# Nanobody recognition of an ABM domain-containing bacterial protein

The target was an ABM domain-containing protein from Bacteria, and the binder was a nanobody; residues were numbered sequentially along each chain.

Target sequence: MSQTHTVMVILESKSGKEDELKEALVRIAECSRQEDSCIEYRLYQDTGTPSQFGLYEKWKSKELHQEQFSKPYIVEFAKQAEALLAKPYLGVFGEEVSCTKGGTV

Starting nanobody sequence: QVQLVESGGGLVQAGGSLRLSCVVSGSISSDNLYGWYRQAPGKQRELVAAIYSGGRTKYVDSVKGRFTISKDNAKKTVYLQMNSLKPEDTADYFCNLVKLRGYRIWVWGQGTQVTVSS

A model of the two together, with the target as the first chain:
């Protein structure tokens, strides 16, 4: 198995589209979690700024994460995104940089 | 700004071949996904082929063994070689680029028409 691939995403809805974006992202999370290639897919809404959302994703590989973006449910979201998002959303490919020598804690 | 320009479409007899080209202009990061999609009148746009940053490819079942996606990084061009064409392949063909790192961008070309006559 290739090295696992961590992705962090920040999204912001247009004013008045918070619930609509939330529903769309919940559907994405449900579909993503059913993918064999997806290890973890977590969706968060900012507690003080309801228009702002975060995703934490873990995939079996970088290539398998890329393959998600050819899937119909992602292509459909991309069409919705113009109407829902205030701006292009941000994707970060993460490497954990906070660790201690010899252990996890 | 990133732009995609398709060419190479046209009218062709069943059993024939065409090569579509998609020239990428502008500057963008190395973690790109490229694809060819097609749309017949009254139908939804569907994936035909994709090529990922690591070189792996995927195809819809109806074109496997007949179509080949490739890219030439030096020319910033993505190709779709279409062999053994069938009337069912008649559609508008669209090049697609997805930038996944940083601000995510979906870019589509204007399309190039492929018509396969019997």
């Amino acid at each position: 198995m290739s090295q696992t691939h961590t992705v962090m995403v920040i999204l912001e809805s247009k004013s008045g589209k918070e619930d609509e974006l939330k529903e769309a992202l919940v559907r994405i999370a449900e579909c993503s979690r059913q993918e064999d290639s997806c290890i973890e897919y977590r969706l968060y809404q900012d507690t003080g700024t309801p228009s702002q959302f975060g995703l934490y994703e873990k995939w079996k590989s970088k290539e398998l994460h890329q393959e998600q973006f050819s899937k119909p449910y992602i292509v459909e979201f991309a069409k919705q995104a113009e109407a829902l998002l205030a701006k292009p959303y941000l994707g970060v490919f993460g490497e954990e940089v906070s660790c201690t020598k010899g252990g996890t804690v | 700004q990133v732009q995609l320009v398709e060419s190479g479409g046209g009218l062709v007899q069943a059993g024939g071949s065409l090569r579509l080209s998609c020239v990428v202009s502008g500057s963008i990061s190395s973690d790109n996904l490229y694809g060819w999609y097609r749309q017949a009148p009254g139908k939804q746009r569907e994936l035909v082929a994709a090529i990922y940053s690591g070189g792996r490819t995927k195809y819809v079942d109806s074109v496997k063994g007949r179509f080949t996606i490739s890219k030439d990084n030096a020319k910033k061009t993505v190709y779709l070689q279409m062999n053994s064409l069938k009337p069912e392949d008649t559609a508008d063909y669209f090049c697609n680029l997805v930038k996944l790192r940083g601000y995510r961008i979906w870019v589509w070309g204007q399309g190039t028409q492929v018509t396969v006559s019997s």

All structures were computed, and every effect reported here rests on the interface score of a structure prediction model, not on a measurement.

## The CDR3 loop against Phe69 and Tyr89

The first mutant carried Leu100→Ile/Tyr103→Pro/Arg104→Pro, all in CDR3 of the starting design, which served as the first incumbent. Leu100 lay against target residues Gln66, Phe69 and Phe93, and Tyr103 against Pro88 and Leu90. Arg104 covered Phe69 and Tyr89 and shared a backbone-to-backbone hydrogen bond with Tyr89. With all three substitutions present, the binder's hold on the target was predicted to stay about the same, and the incumbent was retained. Ile100 kept only Phe69, Pro103 moved to Tyr89, and Pro104 still met Phe69 and Tyr89 without the hydrogen bond. The binder's Asp31 also lost its salt bridge with Lys62. New contacts from Leu33 and Tyr52 may have offset these losses.

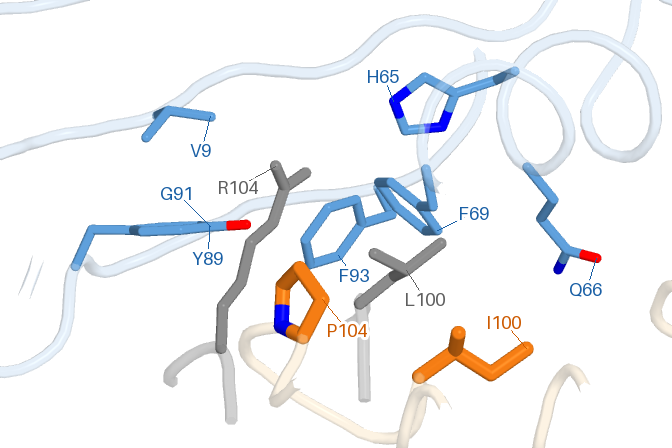
Close-up of Leu100→Ile and Arg104→Pro, with the old side chains in gray, the new ones in orange and target residues, including Gln66, Phe69, Tyr89 and Phe93, in blue. These views use one predicted model apiece and draw its polar contacts as dashes; the text goes by what most predictions agree on, which may be fewer bonds.

## CDR2 and CDR1 over the charged helix

The next mutant combined Tyr52→Arg/Lys58→Arg in CDR2 with Gly102→Ala in CDR3. Tyr52 rested on Gln66 and Glu67 of the target helix and hydrogen-bonded to Ser70. Lys58 made only marginal contact with Glu67, and Gly102 formed a backbone-to-backbone hydrogen bond with Gly91. The mutant was predicted to be a far weaker hit than the incumbent, which was kept. The model gave no reliable placement for the new side chains, so contacts cannot explain the result. Loss of the Tyr52 aromatic ring is one possible cause, but the three substitutions were not separated.

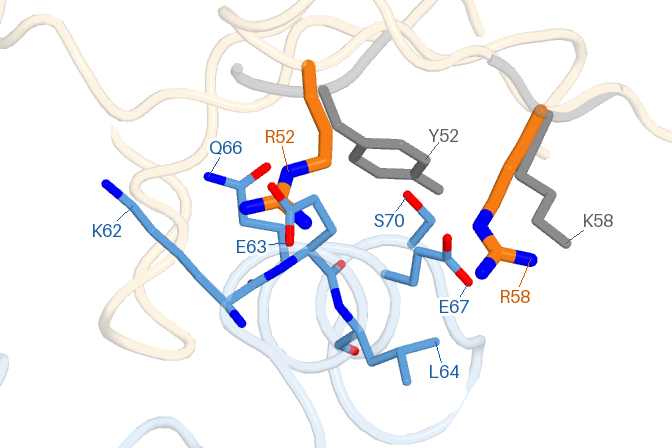
Close-up of Tyr52→Arg and Lys58→Arg, laid onto the earlier design's pose, with target residues including Gln66, Glu67 and Ser70.

In CDR1, Asp31→Arg/Leu33→Arg came next. Asp31 formed a salt bridge with the target's Lys62 and touched Phe93, while Leu33 sat against Phe69. The model output indicated severely impaired binding to the target, and the incumbent again stood. No trustworthy pose was obtained. The likely reason is that positive charge was placed near Lys62 and against the nonpolar Phe69, though the two effects cannot be divided.

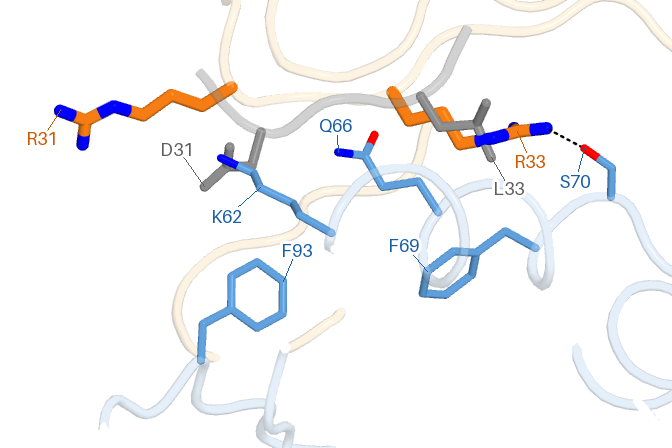
Close-up of Leu33→Arg and Asp31→Arg, with target residues including Lys62, Phe69 and Phe93.

## The hydrophobic face of CDR3

Arg104→Phe was then made alone. Arg104 lay over the target's Phe69 and Tyr89 and held the backbone hydrogen bond with Tyr89. After this substitution, the binder was predicted to bind more tightly, and the mutant became the incumbent. Phe104 kept the earlier contacts, including the hydrogen bond, and added Phe93. An uncharged aromatic ring probably suited these aromatic neighbors better than a charged side chain.

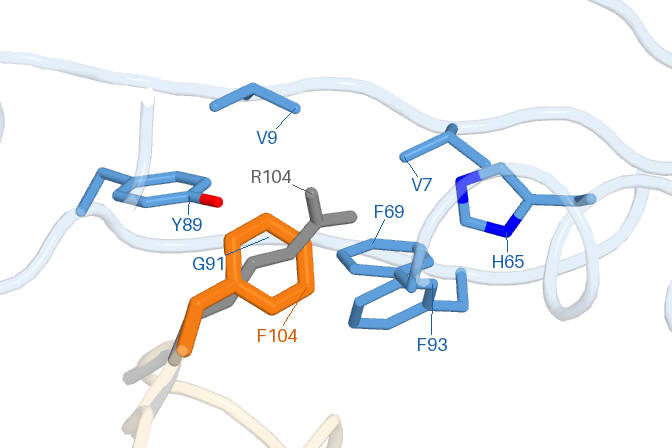
Close-up of Arg104→Phe, with target residues including Phe69, Tyr89 and Phe93.

Leu100→Ile was next made on its own, beside Phe104. In this incumbent, Leu100 touched only Phe69. The mutant's grip on the target was predicted to be tighter than before, and Ile100 was carried forward. It reached Gln66, Phe69 and Phe93. Since leucine and isoleucine match in size and polarity, the difference probably lay in side-chain shape.

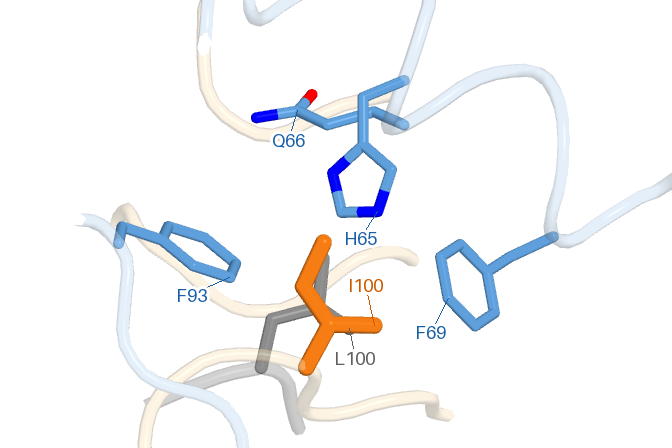
Close-up of Leu100→Ile, with target residues including Gln66, Phe69 and Phe93.

Val98→Trp changed a small CDR3 side chain that lay against Phe69. With Trp98 present, the binder's hold on the target was predicted to loosen, so Val98 stayed. Trp98 touched both Phe69 and Ala78, so contact was gained, not lost. The much larger ring may have been too bulky for this position.

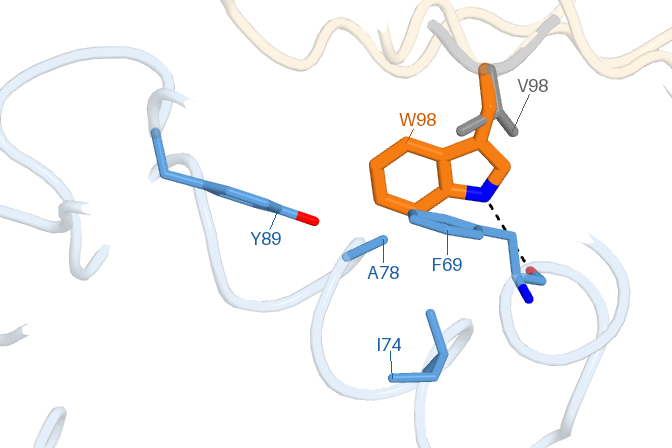
Close-up of Val98→Trp, with target residues including Phe69 and Ala78.

A triple mutant followed, with Ser53→Thr in CDR2 and Arg101→Tyr/Trp106→Met in CDR3. Ser53 made two hydrogen bonds to Gln66, one of them through its backbone. Arg101 touched Phe93 but lay close to the like-charged Lys62, and Trp106 covered Val75 and Ala78. The mutant was predicted to be a stronger hit than the incumbent and replaced it. Thr53 kept both hydrogen bonds and added packing against Gln66, Tyr101 hydrogen-bonded to Gln66 while keeping Phe93, and Met106 held Val75 and Ala78. Removing the positive charge near Lys62 may have helped, but no single substitution can be credited.

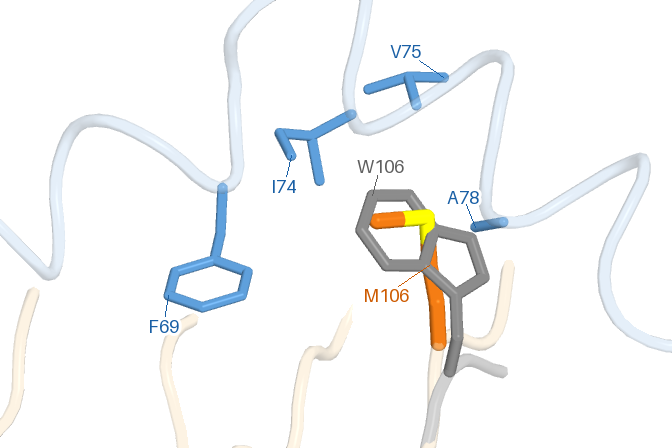
Close-up of Trp106→Met, with target residues including Val75 and Ala78.

## CDR2 at Glu67 and the CDR3 tip

Tyr52→Glu altered the CDR2 residue that rested on Gln66 and Glu67. The model output showed severely impaired binding to the target, and Tyr52 was kept. The new side chain could not be placed with confidence. The loss of a broad aromatic surface is the likeliest cause, perhaps worsened by negative charge beside Glu67.

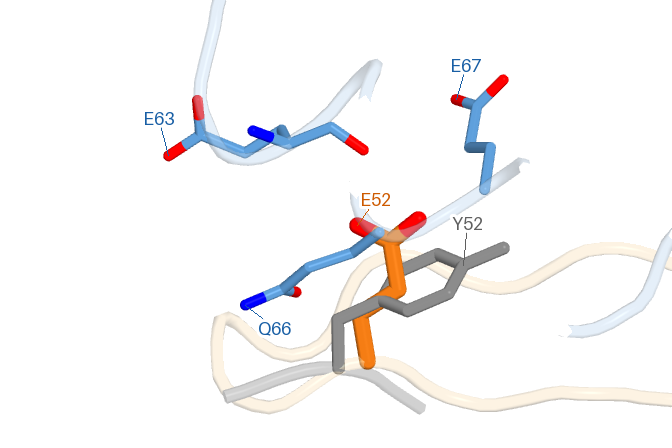
Close-up of Tyr52→Glu, with target residues Glu63, Gln66 and Glu67.

At the CDR3 tip, Tyr103→Phe removed only a hydroxyl group from a residue that touched Pro88 and Leu90. After the substitution, the binder was predicted to bind about as before, and the incumbent was unchanged. Phe103 kept both contacts, which suggests that the hydroxyl contributed little.

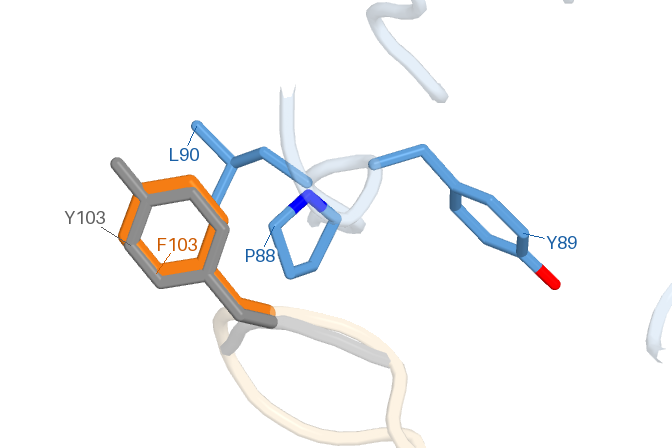
Close-up of Tyr103→Phe, with target residues Pro88, Tyr89 and Leu90.

Tyr101→Ile/Phe104→Thr changed two further CDR3 residues. Tyr101 hydrogen-bonded to Gln66 and lay against Phe93; Phe104 covered Phe69, Ala78 and Tyr89 and kept its backbone hydrogen bond with Tyr89. This mutant's grip on the target was predicted to be far looser than before, and neither substitution was retained. Ile101 had no lasting contact with the target, and Thr104 kept only Tyr89, hydrogen bond included. The loss of two aromatic side chains probably mattered, in shares that remain unknown.

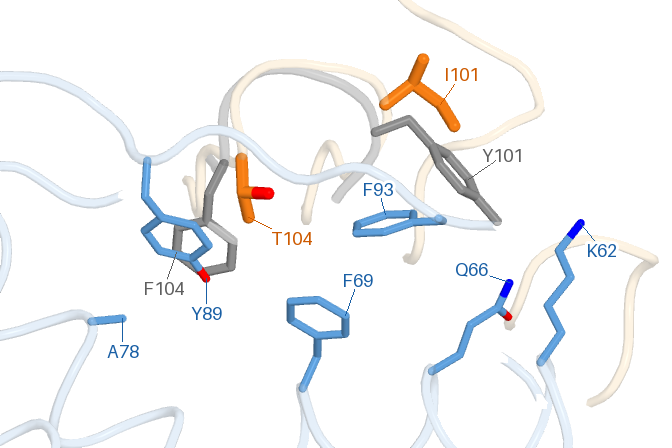
Close-up of Phe104→Thr and Tyr101→Ile, with target residues including Gln66, Phe69, Tyr89 and Phe93.

Tyr103→His returned to the residue facing Pro88 and Leu90. With His103 present, the binder's hold was predicted to remain about the same, and Tyr103 stayed in the incumbent. His103 preserved both contacts, so a smaller, more polar ring was apparently tolerated.

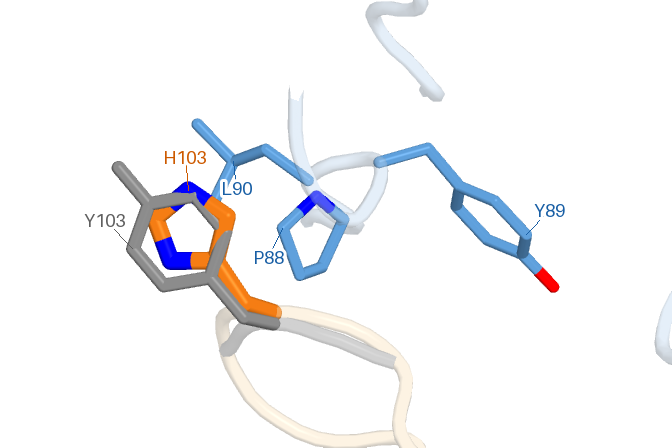
Close-up of Tyr103→His, with target residues Pro88, Tyr89 and Leu90.

Val98→Phe again altered the residue against Phe69. The mutant was predicted to be a far weaker hit than the incumbent, and Val98 was retained. Phe98 touched Phe69 and also Ile74. Excess bulk could account for this result as for that of Trp98, although the contacts do not show why the smaller of the two rings fared worse.

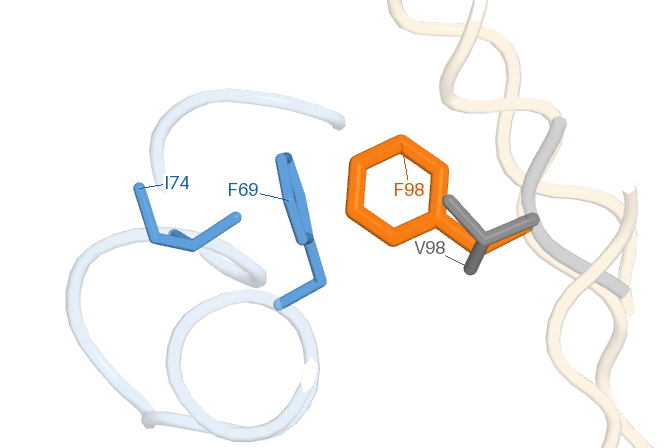
Close-up of Val98→Phe, with target residues Phe69 and Ile74.

Lys99→Arg/Tyr103→Pro paired a residue without lasting target contact with the one at Pro88 and Leu90. The model output indicated improved binding to the target, and both substitutions entered the incumbent. Arg99 still made no lasting contact, and Pro103 touched only Leu90. Tyr101 gained Lys62, but Ile100 lost Phe93 and Gly102 lost its hydrogen bond with Gly91. The contacts therefore do not explain the gain; proline's restricted backbone may have favored the loop's shape.

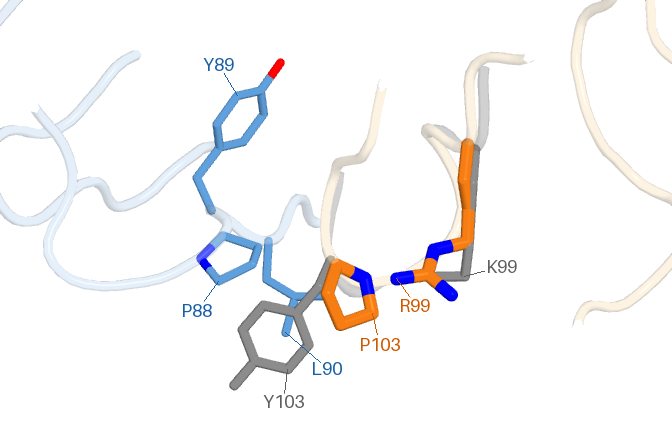
Close-up of Tyr103→Pro and Lys99→Arg, with target residues Pro88, Tyr89 and Leu90.

## From Lys62 to Glu67

Asn32→Asp in CDR1 was joined by Tyr101→Arg/Ile105→Lys in CDR3. Asn32 and Ile105 had no lasting target contact, whereas Tyr101 touched Lys62 and Phe93 and hydrogen-bonded to Gln66. After these substitutions, the binder was predicted to bind more loosely, and the incumbent was kept. Arg101 retained Phe93 but lost the hydrogen bond and brought its positive charge close to Lys62. That repulsion probably contributed, although the other two changes cannot be excluded.

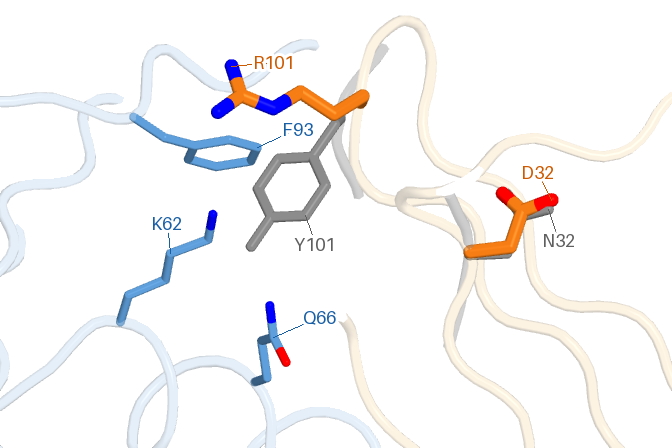
Close-up of Tyr101→Arg and Asn32→Asp, with target residues Lys62, Gln66 and Phe93.

Tyr52→Lys changed the residue resting on Gln66 and Glu67. The mutant's grip on the target was predicted to be far looser than before, and Tyr52 remained. Lys52 did form a salt bridge with Glu67 and also touched Glu63, while Arg56 shifted its own salt bridge from Glu67 to Glu63. The new ion pair apparently did not repay the loss of the aromatic ring.

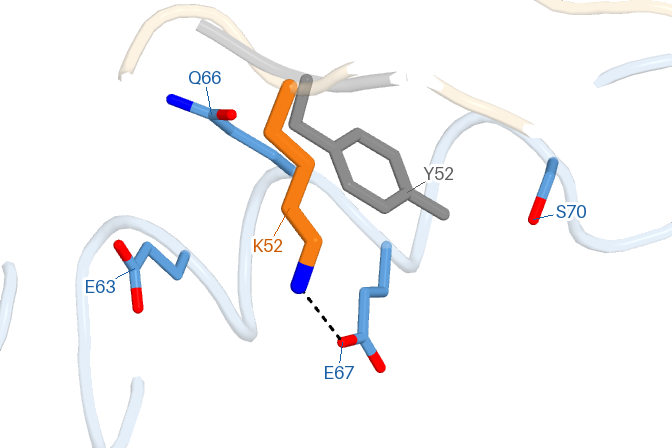
Close-up of Tyr52→Lys, with target residues including Glu63, Gln66 and Glu67.

Tyr101→Glu/Pro103→Ala altered the residue at Lys62, Gln66 and Phe93 together with the one at Leu90. With both substitutions present, the binder's hold on the target was predicted to loosen, and the incumbent stood. Glu101 kept only Phe93 and formed no salt bridge with Lys62, while Ala103 made only slight contact with the target. Loss of the hydrogen bond to Gln66 may have contributed, even though Gly102 regained its bond with Gly91.

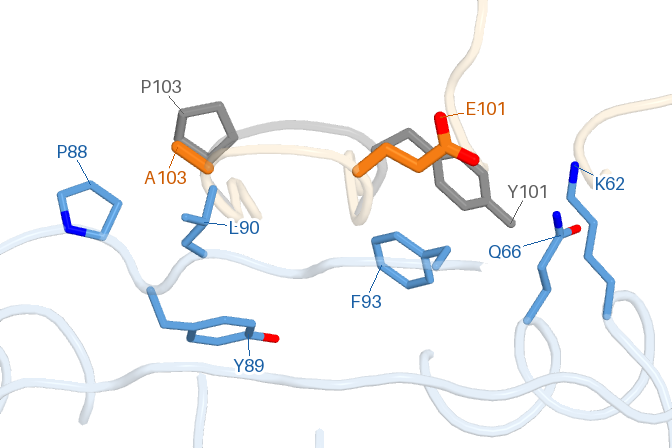
Close-up of Tyr101→Glu and Pro103→Ala, with target residues including Lys62, Gln66, Leu90 and Phe93.

Tyr101→Leu/Gly102→Met/Phe104→Tyr changed three neighboring CDR3 residues. Tyr101 had the contacts just described, Gly102 lay only lightly against Tyr89 and Leu90, and Phe104 covered Phe69, Ala78 and Tyr89 with its backbone hydrogen bond to Tyr89. The mutant was predicted to be a far weaker hit than the incumbent, which was retained. Leu101 kept only Phe93, and Tyr104 lost Ala78 and the hydrogen bond. Met102 gained Tyr89, Leu90 and Gly91, but Pro103 lost Leu90. The bulk added at Gly102 may have disturbed the loop, though the three effects were not isolated.

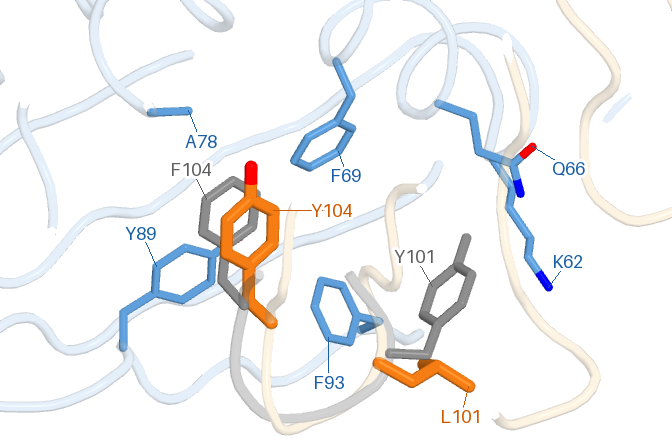
Close-up of Phe104→Tyr and Tyr101→Leu, with target residues including Lys62, Gln66, Phe69, Tyr89 and Phe93.

## What this target wants from a binder

The overall best design was the Lys99→Arg/Tyr103→Pro mutant, which also carried Ser53→Thr, Leu100→Ile, Arg101→Tyr, Arg104→Phe and Trp106→Met. It was predicted to bind far better than the starting design.

Final nanobody sequence: QVQLVESGGGLVQAGGSLRLSCVVSGSISSDNLYGWYRQAPGKQRELVAAIYTGGRTKYVDSVKGRFTISKDNAKKTVYLQMNSLKPEDTADYFCNLVRIYGPFIMVWGQGTQVTVSS

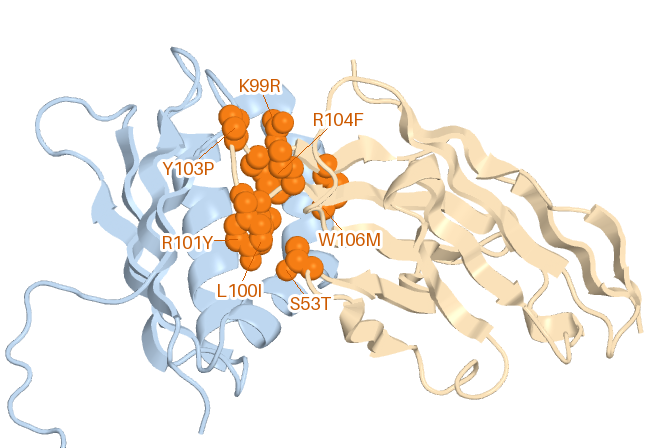
The whole final complex, with the target in pale blue, the binder in pale orange and the side chains that differ from the start as orange spheres.

The predictions favored a nonpolar CDR3 face over the target's Phe69, Tyr89 and Ala78. Phenylalanine at position 104 gave the clearest gain there, and isoleucine at 100 helped once Phe104 was present. Position 98 favored a small side chain, since both larger aromatic rings weakened the predicted binding. Met106 covered Val75 and Ala78 in the best design, but its own contribution was not isolated.

On the helix, Tyr52 was the most clearly supported residue. Neither glutamate nor lysine could replace it, even though lysine paired with Glu67. In the final model, Arg56 and Lys58 already formed salt bridges with Glu67, and Thr53 hydrogen-bonded to Gln66. Tyrosine also appeared to suit position 101, where it met Lys62, Gln66 and Phe93. Every replacement of Tyr101 accompanied a weaker prediction, but always alongside other changes.

Position 103 was more tolerant: tyrosine, phenylalanine and histidine were predicted to be nearly equivalent, and proline was favored when paired with Arg99. The predictions advised against adding positive charge near Lys62 or at Leu33, and gave reason for caution about bulk at Gly102, although those warnings came from combined substitutions.